Student: Which surface of the target does this antibody Fv cover?

Tutor: The target is a BON domain-containing protein from Actinomycetes. The Fv covers two helical stretches and the neighboring loops, where charged side chains lie among prolines, glycines and leucines.

Student: Here is the target: MERYEITVDSPVGPLALEALEGFEVVEISGGHSRLVGSVIDQAAFHGMLNRLHDLRLEIVEIHRMDDT

And the starting design: VH: EVQLLESGGGLVQPGGSLRLSCAASGFTIGSYIMSWVRQAPGKGLEWVSSIRGNSGKTYYADSVKGRFTISRDNSKNTLYLQMNSLRAEDTAVYYCARIGPPDGEEGGALVVWGQGTTVTVSS VL: QAVLTQPASLSASPGASASLTCTLRSGINVGYRGIYWYQQKPGSPPQYLLRYLSDSLKQQGSGVPSRFSGSKDASANAGILLISGLQSEDEADYYCMIGGAKGDVFGGGTKLTVL

Structure prediction before any mutation:
């Protein structure tokens, strides 16, 4: 299971969070949302990226968190 | 009360230029993703261009890239499409549309549409 | 190869059901994509109907009757718009769409005839 920090270019509300199982909003600042969560495998990661794009969320940054 | 009104369509020769306008009321366009979608006579819908609310980043369909420019004037609450080097295949009704905010009930959908403005490119 | 493929036309009787398909190109998994549906009548702009990702992640457009519903057929890699209890006013063009941060893709549309 890999842990990620993802920054998107929009505020994230309840509908977007339901689509992003296993992620939490840790910061909303400057019209961006920083999300932290875990994914089981690469297929789950790609599914999560597709759901972000379906909701019109542009990914600004992705960081894999090594200490998890 | 949310409305979009396109204008600026007309007859233009191949190689010519035209600027479309989309006046918005009932909301602030700078807070939304705004799009242009076109429909050639008897054909389906084709996405043309979008501009993102926060970043102002612009995106274009391959068929118009380098020839069309989307922009907005937030002080006039107006979206623009500058069309240069027009071709016969650009003949269409051009719709302005607002994408629902990602945190809303209709997030991601093209919910608010204008009535369209007709562009005809002909000799 | 078209990204989204819809049959050009479909006919159904009043009161029956119509199942409109939207097939995604190989390499795009329908299970991971939200499918948006739009209705367009002659001389009018399109109107948003609904979005379907899953039963828990679906949304009906404002004022859209409940007889319109979305689903997916994973084995066909397709989104489905189901219209039950067909009425004459349901005769229209129907477009599917997948959205993205960097642009949209529409299907070619299906003309539904109610006869």
């Amino acid at each position: 299971m890999e842990r990620y920090e993802i920054t998107v270019d929009s505020p994230v509300g309840p509908l977007a969070l339901e689509a992003l199982e296993g992620f939490e909003v840790v910061e909303i600042s400057g019209g961006h949302s920083r999300l932290v969560g875990s994914v089981i495998d690469q297929a789950a990661f790609h599914g999560m990226l597709n759901r972000l794009h379906d909701l019109r969320l542009e990914i600004v940054e992705i960081h894999r968190m090594d200490d998890t | 009360e949310v409305q979009l009104l396109e204008s600026g369509g007309g007859l233009v020769q191949p190689g010519g230029s035209l600027r479309l306008s989309c006046a918005a009321s009932g909301f602030t366009i700078g807070s939304y993703i705004m799009s242009w979608v076109r429909q050639a006579p008897g054909k389906g819908l084709e996405w043309v261009s979008s501009i993102r609310g926060n970043s102002g980043k612009t995106y274009y369909a391959d068929s118009v890239k380098g020839r069309f420019t989307i922009s907005r004037d937030n002080s006039k609450n107006t979206l623009y499409l500058q069309m240069n080097s027009l071709r016969a295949e650009d003949t269409a009704v051009y719709y302005c549309a607002r994408i629902g905010p990602p945190d809303g009930e209709e997030g991601g959908a093209l919910v608010v549409w204008g009535q369209g403005t007709t562009v005809t490119v002909s000799s | 190869q078209a990204v989204l493929t819809q049959p050009a036309s479909l006919s159904a009787s009043p009161g029956a059901s119509a199942s409109l398909t939207c097939t995604l190109r190989s390499g795009i998994n329908v299970g991971y994509r939200g499918i948006y549906w739009y209705q367009q009548k002659p001389g009018s702009p399109p109107q948003y109907l609904l979005r379907y990702l899953s039963d828990s992640l679906k949304q009906q457009g404002s004022g859209v009757p409940s007889r319109f519903s979305g689903s997916k057929d994973a084995s066909a890699n397709a989104g489905i718009l189901l219209i039950s209890g067909l009425q004459s006013e349901d005769e229209a063009d129907y477009y599917c769409m997948i959205g993205g941060a960097k642009g949209d893709v529409f299907g070619g549309g299906t003309k539904l005839t109610v006869l």

How are edits judged?

Tutor: Every structure and effect on binding is predicted by computation, not measured. Each trial is compared with the working design, the best so far. Numbering runs sequentially along each chain, and binder residues are marked VH or VL.

Student: What does VH Ile33Glu do?

Tutor: It ranks lower. The isoleucine rests against target Arg56. Glutamate might seem a natural partner for arginine, but the variant has no reliable pose, so the cause stays uncertain.

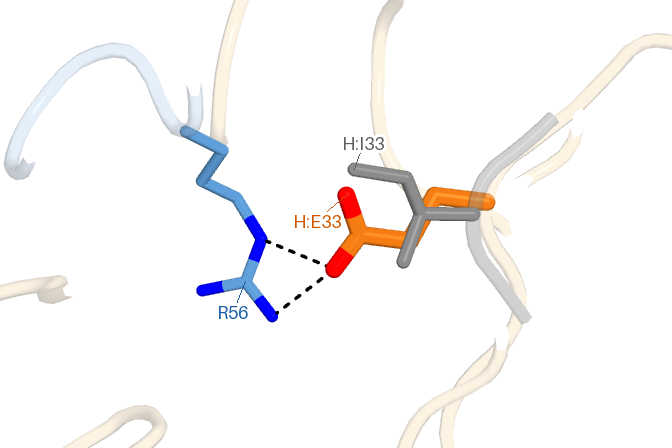
VH Ile33Glu near target Arg56, with the old side chain gray, the new one orange and the target blue. The close-ups each come from a single predicted structure, whose polar contacts are dashed; the text goes by what most predictions agree on, which may be fewer bonds.

Student: And VH Asn54Tyr?

Tutor: Predicted binding is improved, and the edit is kept. Asparagine hydrogen-bonds to the backbone of target Asp9 and Gly31, whereas tyrosine lies against Pro11 and Gly31. Those loop residues probably offer a good surface for a broad ring.

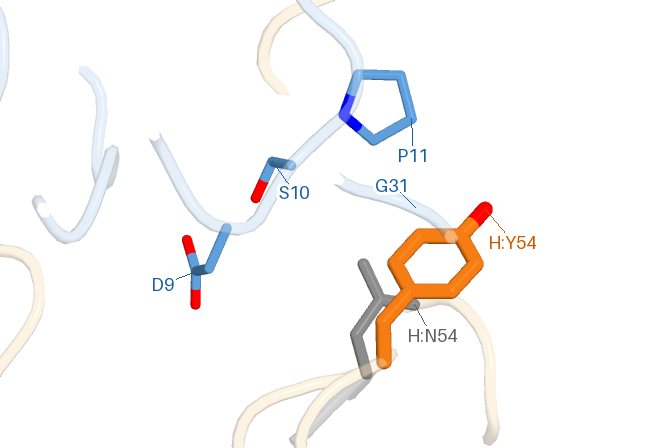
VH Asn54Tyr beside target Asp9, Pro11 and Gly31.

Student: How about VH Pro102Lys, in CDR-H3?

Tutor: It scores below the working design. Proline contacts target Ser10 and Leu57, while the lysine variant cannot be placed with confidence. A rigid, nonpolar ring may suit this spot better than a flexible, charged chain.

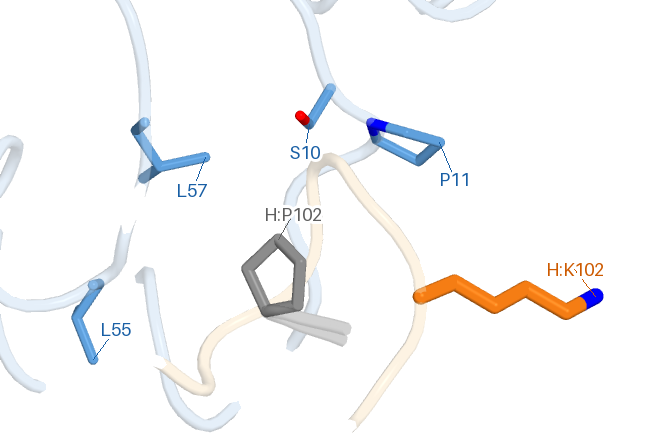
VH Pro102Lys, laid onto the earlier pose, near target Ser10 and Leu57.

Student: What happens with VH Tyr54Ile?

Tutor: Predicted binding is essentially unchanged, so tyrosine stays. Isoleucine gives up target Pro11 but still covers Gly31, suggesting that nonpolar bulk serves here even without a ring.

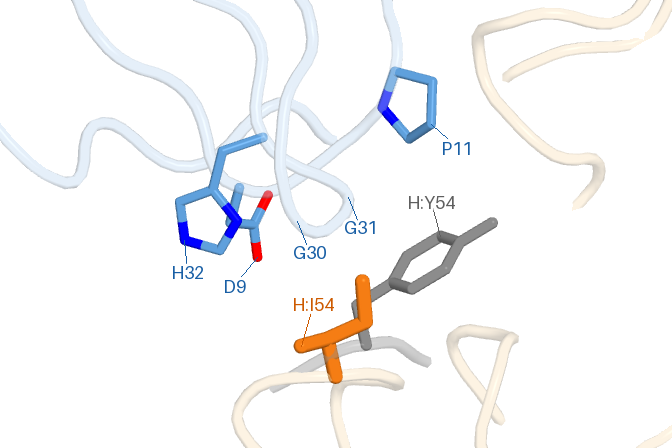
VH Tyr54Ile beside target Pro11 and Gly31.

Student: And VH Arg52Lys?

Tutor: It is predicted to weaken binding. Arginine forms salt bridges with target Asp9 and Glu58 and hydrogen-bonds to the Arg56 backbone. Lysine yields no dependable pose. It keeps the charge, but its single amine presumably cannot span these partners as arginine's branched tip does.

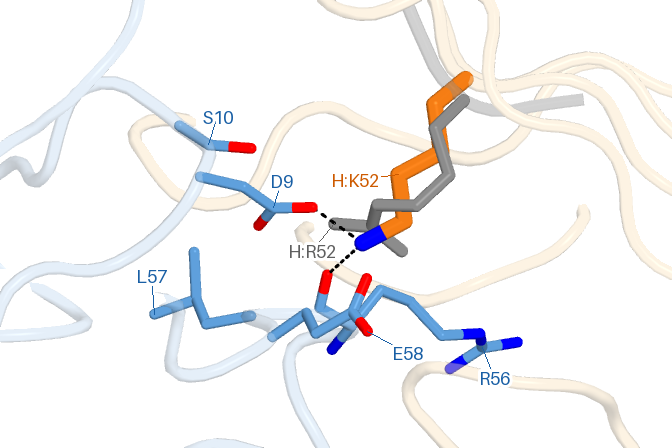
VH Arg52Lys among target Asp9, Arg56 and Glu58.

Student: What about the pair VH Gly104Ser/VL Ala101Met?

Tutor: It ranks higher, and both edits carry forward. VH position 104 only grazes target Leu15 either way. At VL position 101, methionine keeps alanine's contact with target Glu58 and also reaches His53. That reach may help, but the trial does not separate the edits.

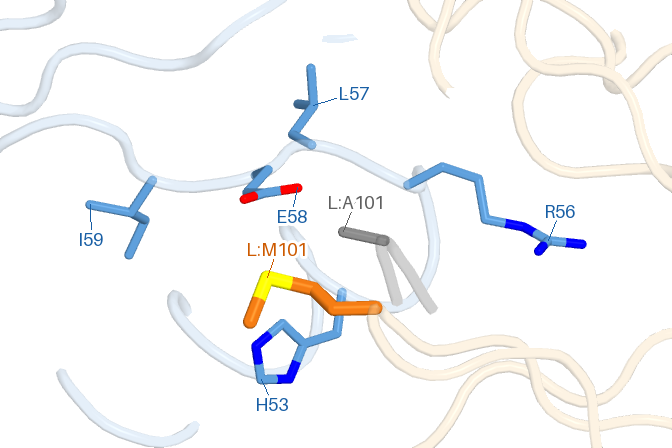
VL Ala101Met beside target His53 and Glu58.

Student: How does VL Tyr32Trp fare?

Tutor: It outperforms the working design in silico and replaces it. Both rings merely brush target Asn50 and Asp54, so direct contacts do not explain the gain. A hydrogen bond appears between the VL Gly100 backbone and target Arg56, suggesting an indirect effect.

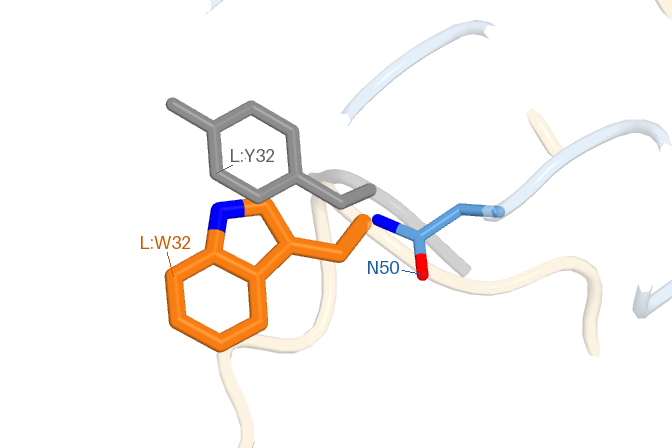
VL Tyr32Trp near target Asn50.

Student: And VH Tyr54Gln?

Tutor: Predicted binding is reduced. Tyrosine's packing against target Pro11 and Gly31 gives way to no lasting contact, and the bond from VL Gly100 to target Arg56 disappears. A polar amide seems a poorer match for this patch.

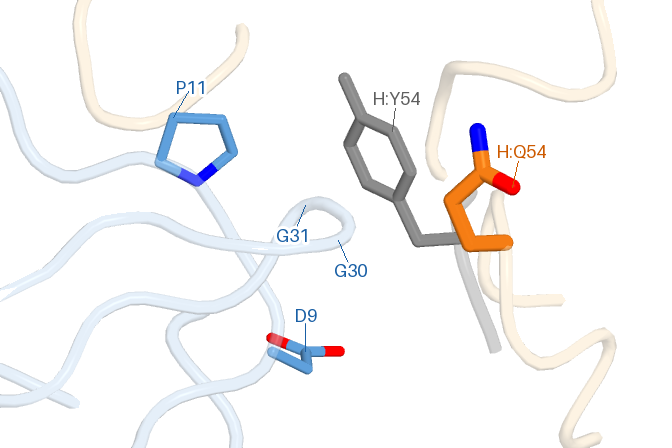
VH Tyr54Gln beside target Pro11 and Gly31.

Student: What comes of VH Gly108Leu/VL Arg33Tyr?

Tutor: The pair ranks far lower. Beforehand, the glycine backbone hydrogen-bonds to target Arg56, while the VL arginine touches target Asn50 and forms a salt bridge with Asp54. Afterward, no trustworthy pose emerges. Added bulk, lost charge or both could be responsible.

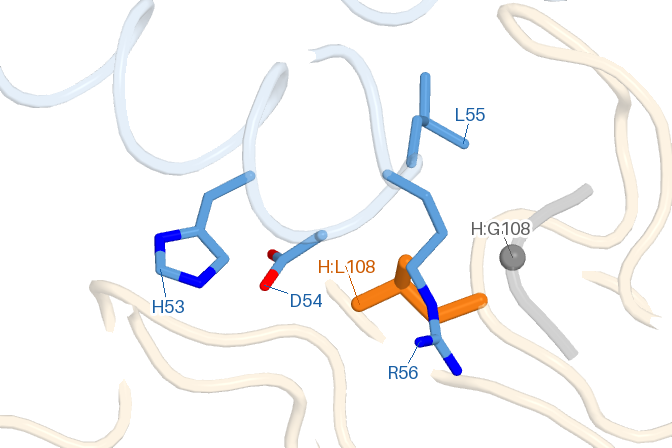
VH Gly108Leu, laid onto the earlier pose, near target Asp54 and Arg56.

Student: And VH Glu105Phe/VL Met101Tyr?

Tutor: It scores far below the working design. Phenylalanine meets target Pro11, where glutamate only skimmed Leu15. Tyrosine retains methionine's contacts with target His53, Arg56 and Glu58 but loses Leu57. VH Arg52, VH Pro102 and VL Arg33 also lose packing, so one or both rings may unsettle the wider fit.

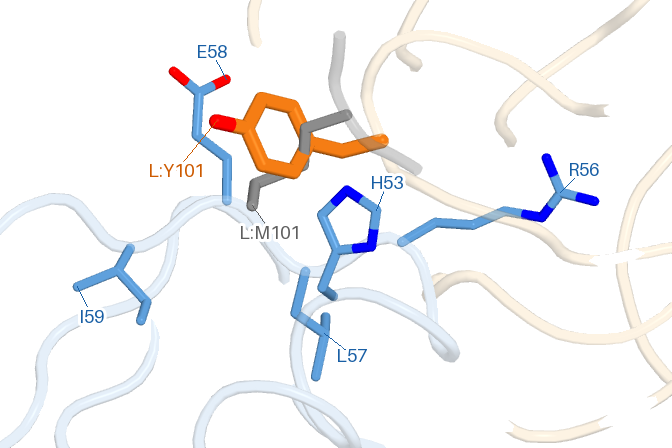
VL Met101Tyr beside target His53, Arg56, Leu57 and Glu58.

Student: What about VH Gly108Val alone?

Tutor: It is predicted to weaken binding greatly. Glycine's backbone bonds to target Arg56, and with valine the complex has no credible pose. Together with the leucine trial, this suggests little room for a side chain, or a backbone shape that needs glycine.

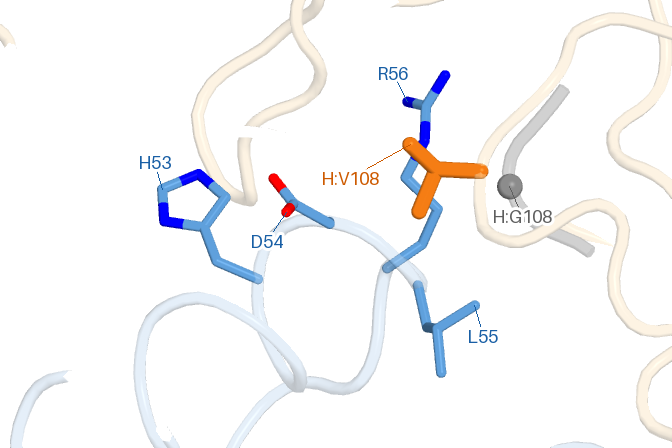
VH Gly108Val, laid onto the earlier pose, near target Leu55 and Arg56.

Student: How does VH Arg52Leu/VL Tyr36His do?

Tutor: It underperforms by a wide margin in silico. Leucine cannot reproduce arginine's salt bridges to target Asp9 and Glu58, and histidine may be too short for tyrosine's hydrogen bond to the target Asp54 backbone. With the pose uncertain and the edits paired, neither explanation is established.

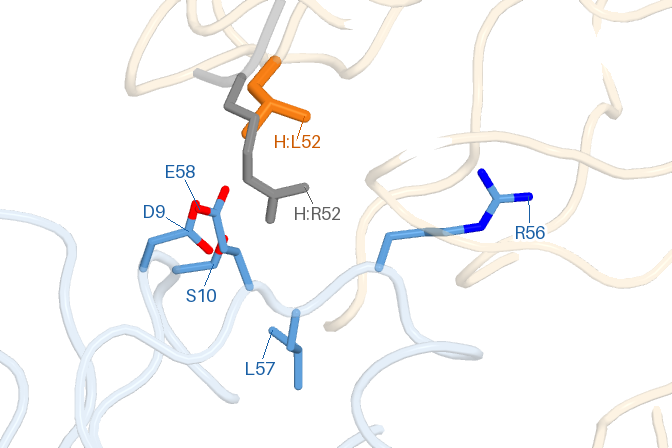
VH Arg52Leu among target Asp9, Arg56 and Glu58.

Student: And VH Tyr54Gly?

Tutor: Predicted binding is sharply reduced. Glycine offers nothing in place of the ring against target Pro11 and Gly31, again suggesting that bulk matters. VL Trp32 gains packing against target Asn50, but VL Gly100 lets go of target Arg56, and VL Met101 of target Leu57.

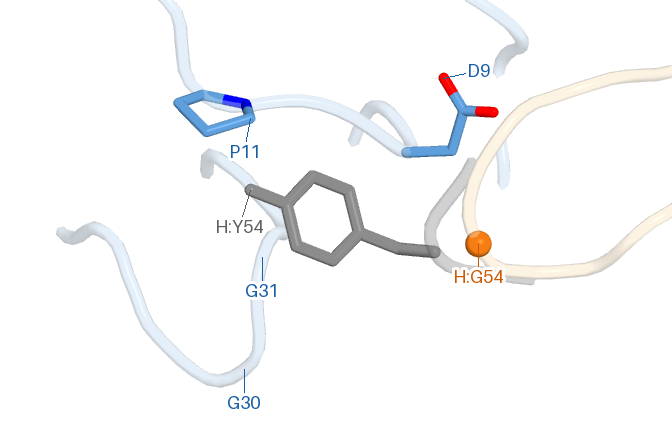
VH Tyr54Gly beside target Pro11 and Gly31.

Student: What does VH Gly107Leu/VL Gly34Arg give?

Tutor: It ranks lower. Leucine settles against target Ala16 and Leu55, where glycine hardly reached Leu55. Arginine keeps the backbone bond to target Asp54, adds one to the Arg51 backbone and leans on Asp54 and Leu55. Elsewhere, VH Pro102 trades target Leu57 for Pro11 and Gly13, and VL Gly100 loses target Arg56. That rearrangement may outweigh the additions, though the contacts give no clear answer.

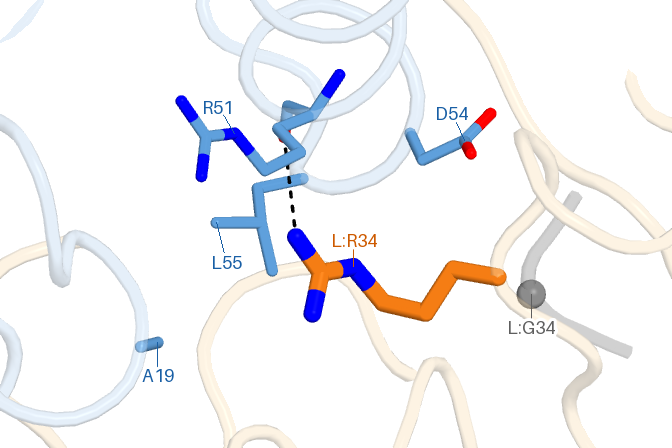
VL Gly34Arg near target Arg51, Asp54 and Leu55.

Student: And VH Asp103Met?

Tutor: That scores far below the working design. Aspartate hydrogen-bonds to the backbone of target Gly13, Leu15 and Ala16 at the start of a helix, where exposed amide groups favor a negative charge. Methionine lies along target Pro11, Val12 and Gly13 without those bonds, so losing this helix cap is the likely cost.

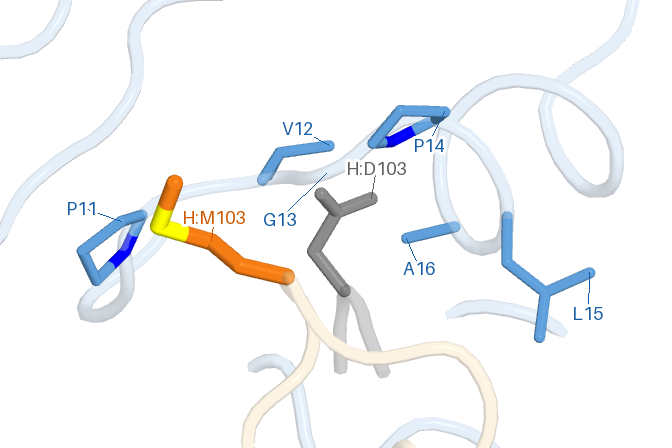
VH Asp103Met beside target Pro11 through Ala16.

Student: What about VL Trp32Asn/VL Met101Ala?

Tutor: The pair is predicted to strengthen binding and joins the working design. Asparagine bonds through its backbone to target Asn50, which tryptophan only brushed. Alanine surrenders methionine's packing and just grazes target His53. VH Pro102 gains target Leu55 and VH Asp103 gains target Ala16, while VH Ile33 loses target Arg56 and VL Arg33 loses target Asn50. Smaller side chains may let CDR-H3 seat better, but neither edit can be credited alone.

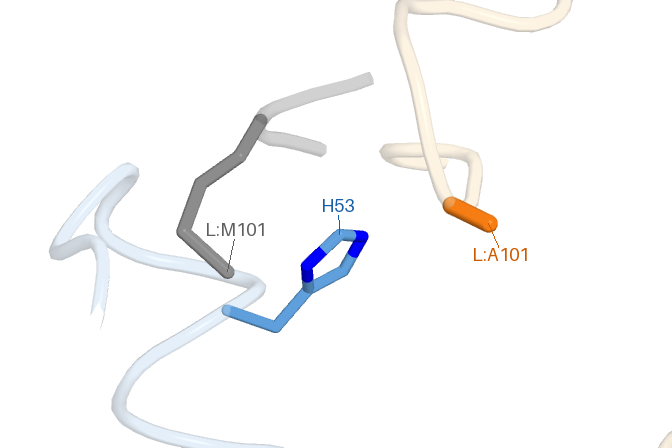
VL Met101Ala near target His53, with the old binder laid onto the new pose.

Student: And VH Glu105Asp/VL Asn32Phe?

Tutor: It ranks much lower. Either acid scarcely reaches target Leu15, while phenylalanine loses the backbone bond to target Asn50. VH Ile33 regains target Arg56, but the packing just gained by VH Pro102 and VH Asp103 vanishes. The pair seems to undo the previous shift.

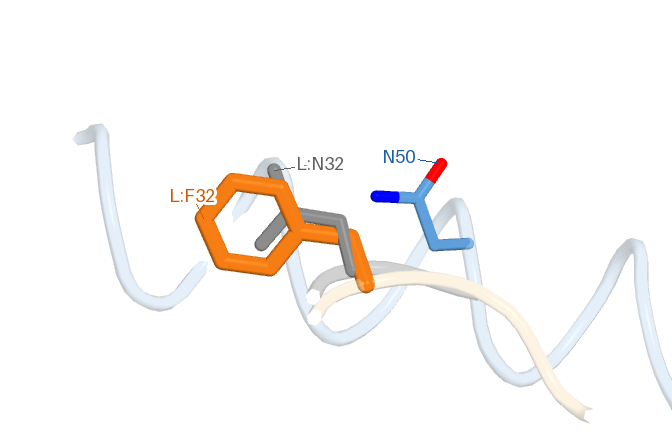
VL Asn32Phe near target Asn50.

Student: How about VH Asp103Glu/VL Ala101Ser?

Tutor: Predicted binding is greatly reduced. Glutamate keeps the charge but loses aspartate's bonds to target Gly13, Leu15 and Ala16. Serine contacts target Arg56, where alanine grazed His53, and VH Pro102 loses target Leu55. Glutamate is plausibly too long to cap the helix, though serine may contribute.

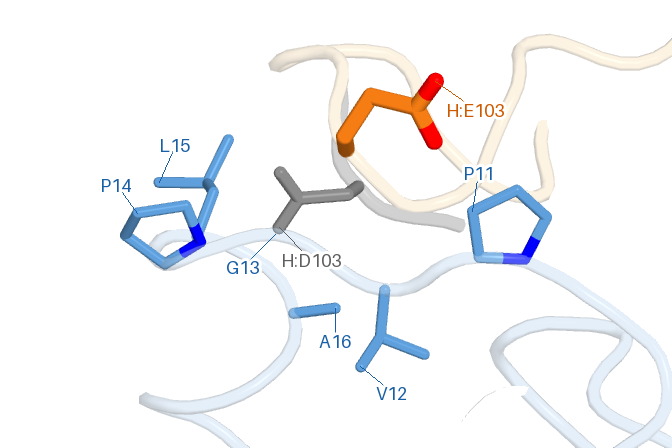
VH Asp103Glu beside target Gly13, Leu15 and Ala16.

Student: Which design stands highest overall?

Tutor: The one carrying VH Asn54Tyr/VH Gly104Ser/VL Tyr32Asn, with VL position 101 back at alanine. It ranks far higher than the start, and its interface is predicted with confidence. Its sequence is: VH: EVQLLESGGGLVQPGGSLRLSCAASGFTIGSYIMSWVRQAPGKGLEWVSSIRGYSGKTYYADSVKGRFTISRDNSKNTLYLQMNSLRAEDTAVYYCARIGPPDSEEGGALVVWGQGTTVTVSS VL: QAVLTQPASLSASPGASASLTCTLRSGINVGNRGIYWYQQKPGSPPQYLLRYLSDSLKQQGSGVPSRFSGSKDASANAGILLISGLQSEDEADYYCMIGGAKGDVFGGGTKLTVL

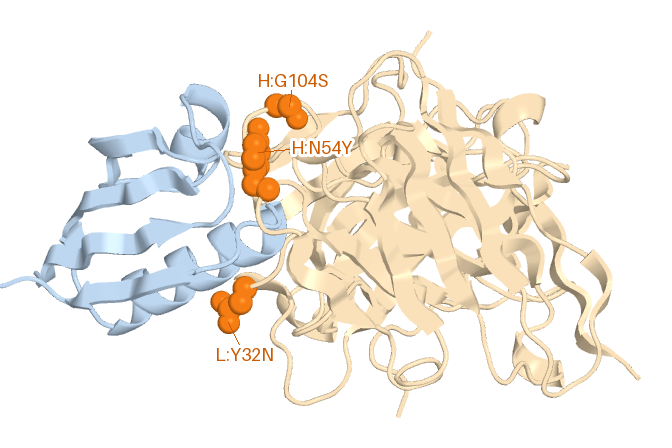
The final complex, with the target pale blue, the binder pale orange and side chains that differ from the start as orange spheres.

Student: So what does this target want from a binder?

Tutor: The predictions favor closely fitted polar anchors: aspartate at VH position 103 to cap the target helix, and arginine at VH position 52 to bridge target Asp9 and Glu58. They also favor tyrosine or isoleucine at VH position 54 over target Gly31, proline at VH position 102, and glycine at VH position 108 beside target Arg56.

In the modelled complex, VL Arg33, Gly34 and Tyr36 hold target Asp54, though these are edited only in paired trials. VH Lys57 and Tyr59 engage target Glu58, and VL Asp104 pairs with target Arg56, all untested. VL Asn32 and VL Ala101 are favored as a combination.

The predictions argue against bulk at VH position 108, glycine or an amide at VH position 54, and even same-charge swaps at the anchors, where length and shape appear to matter alongside charge.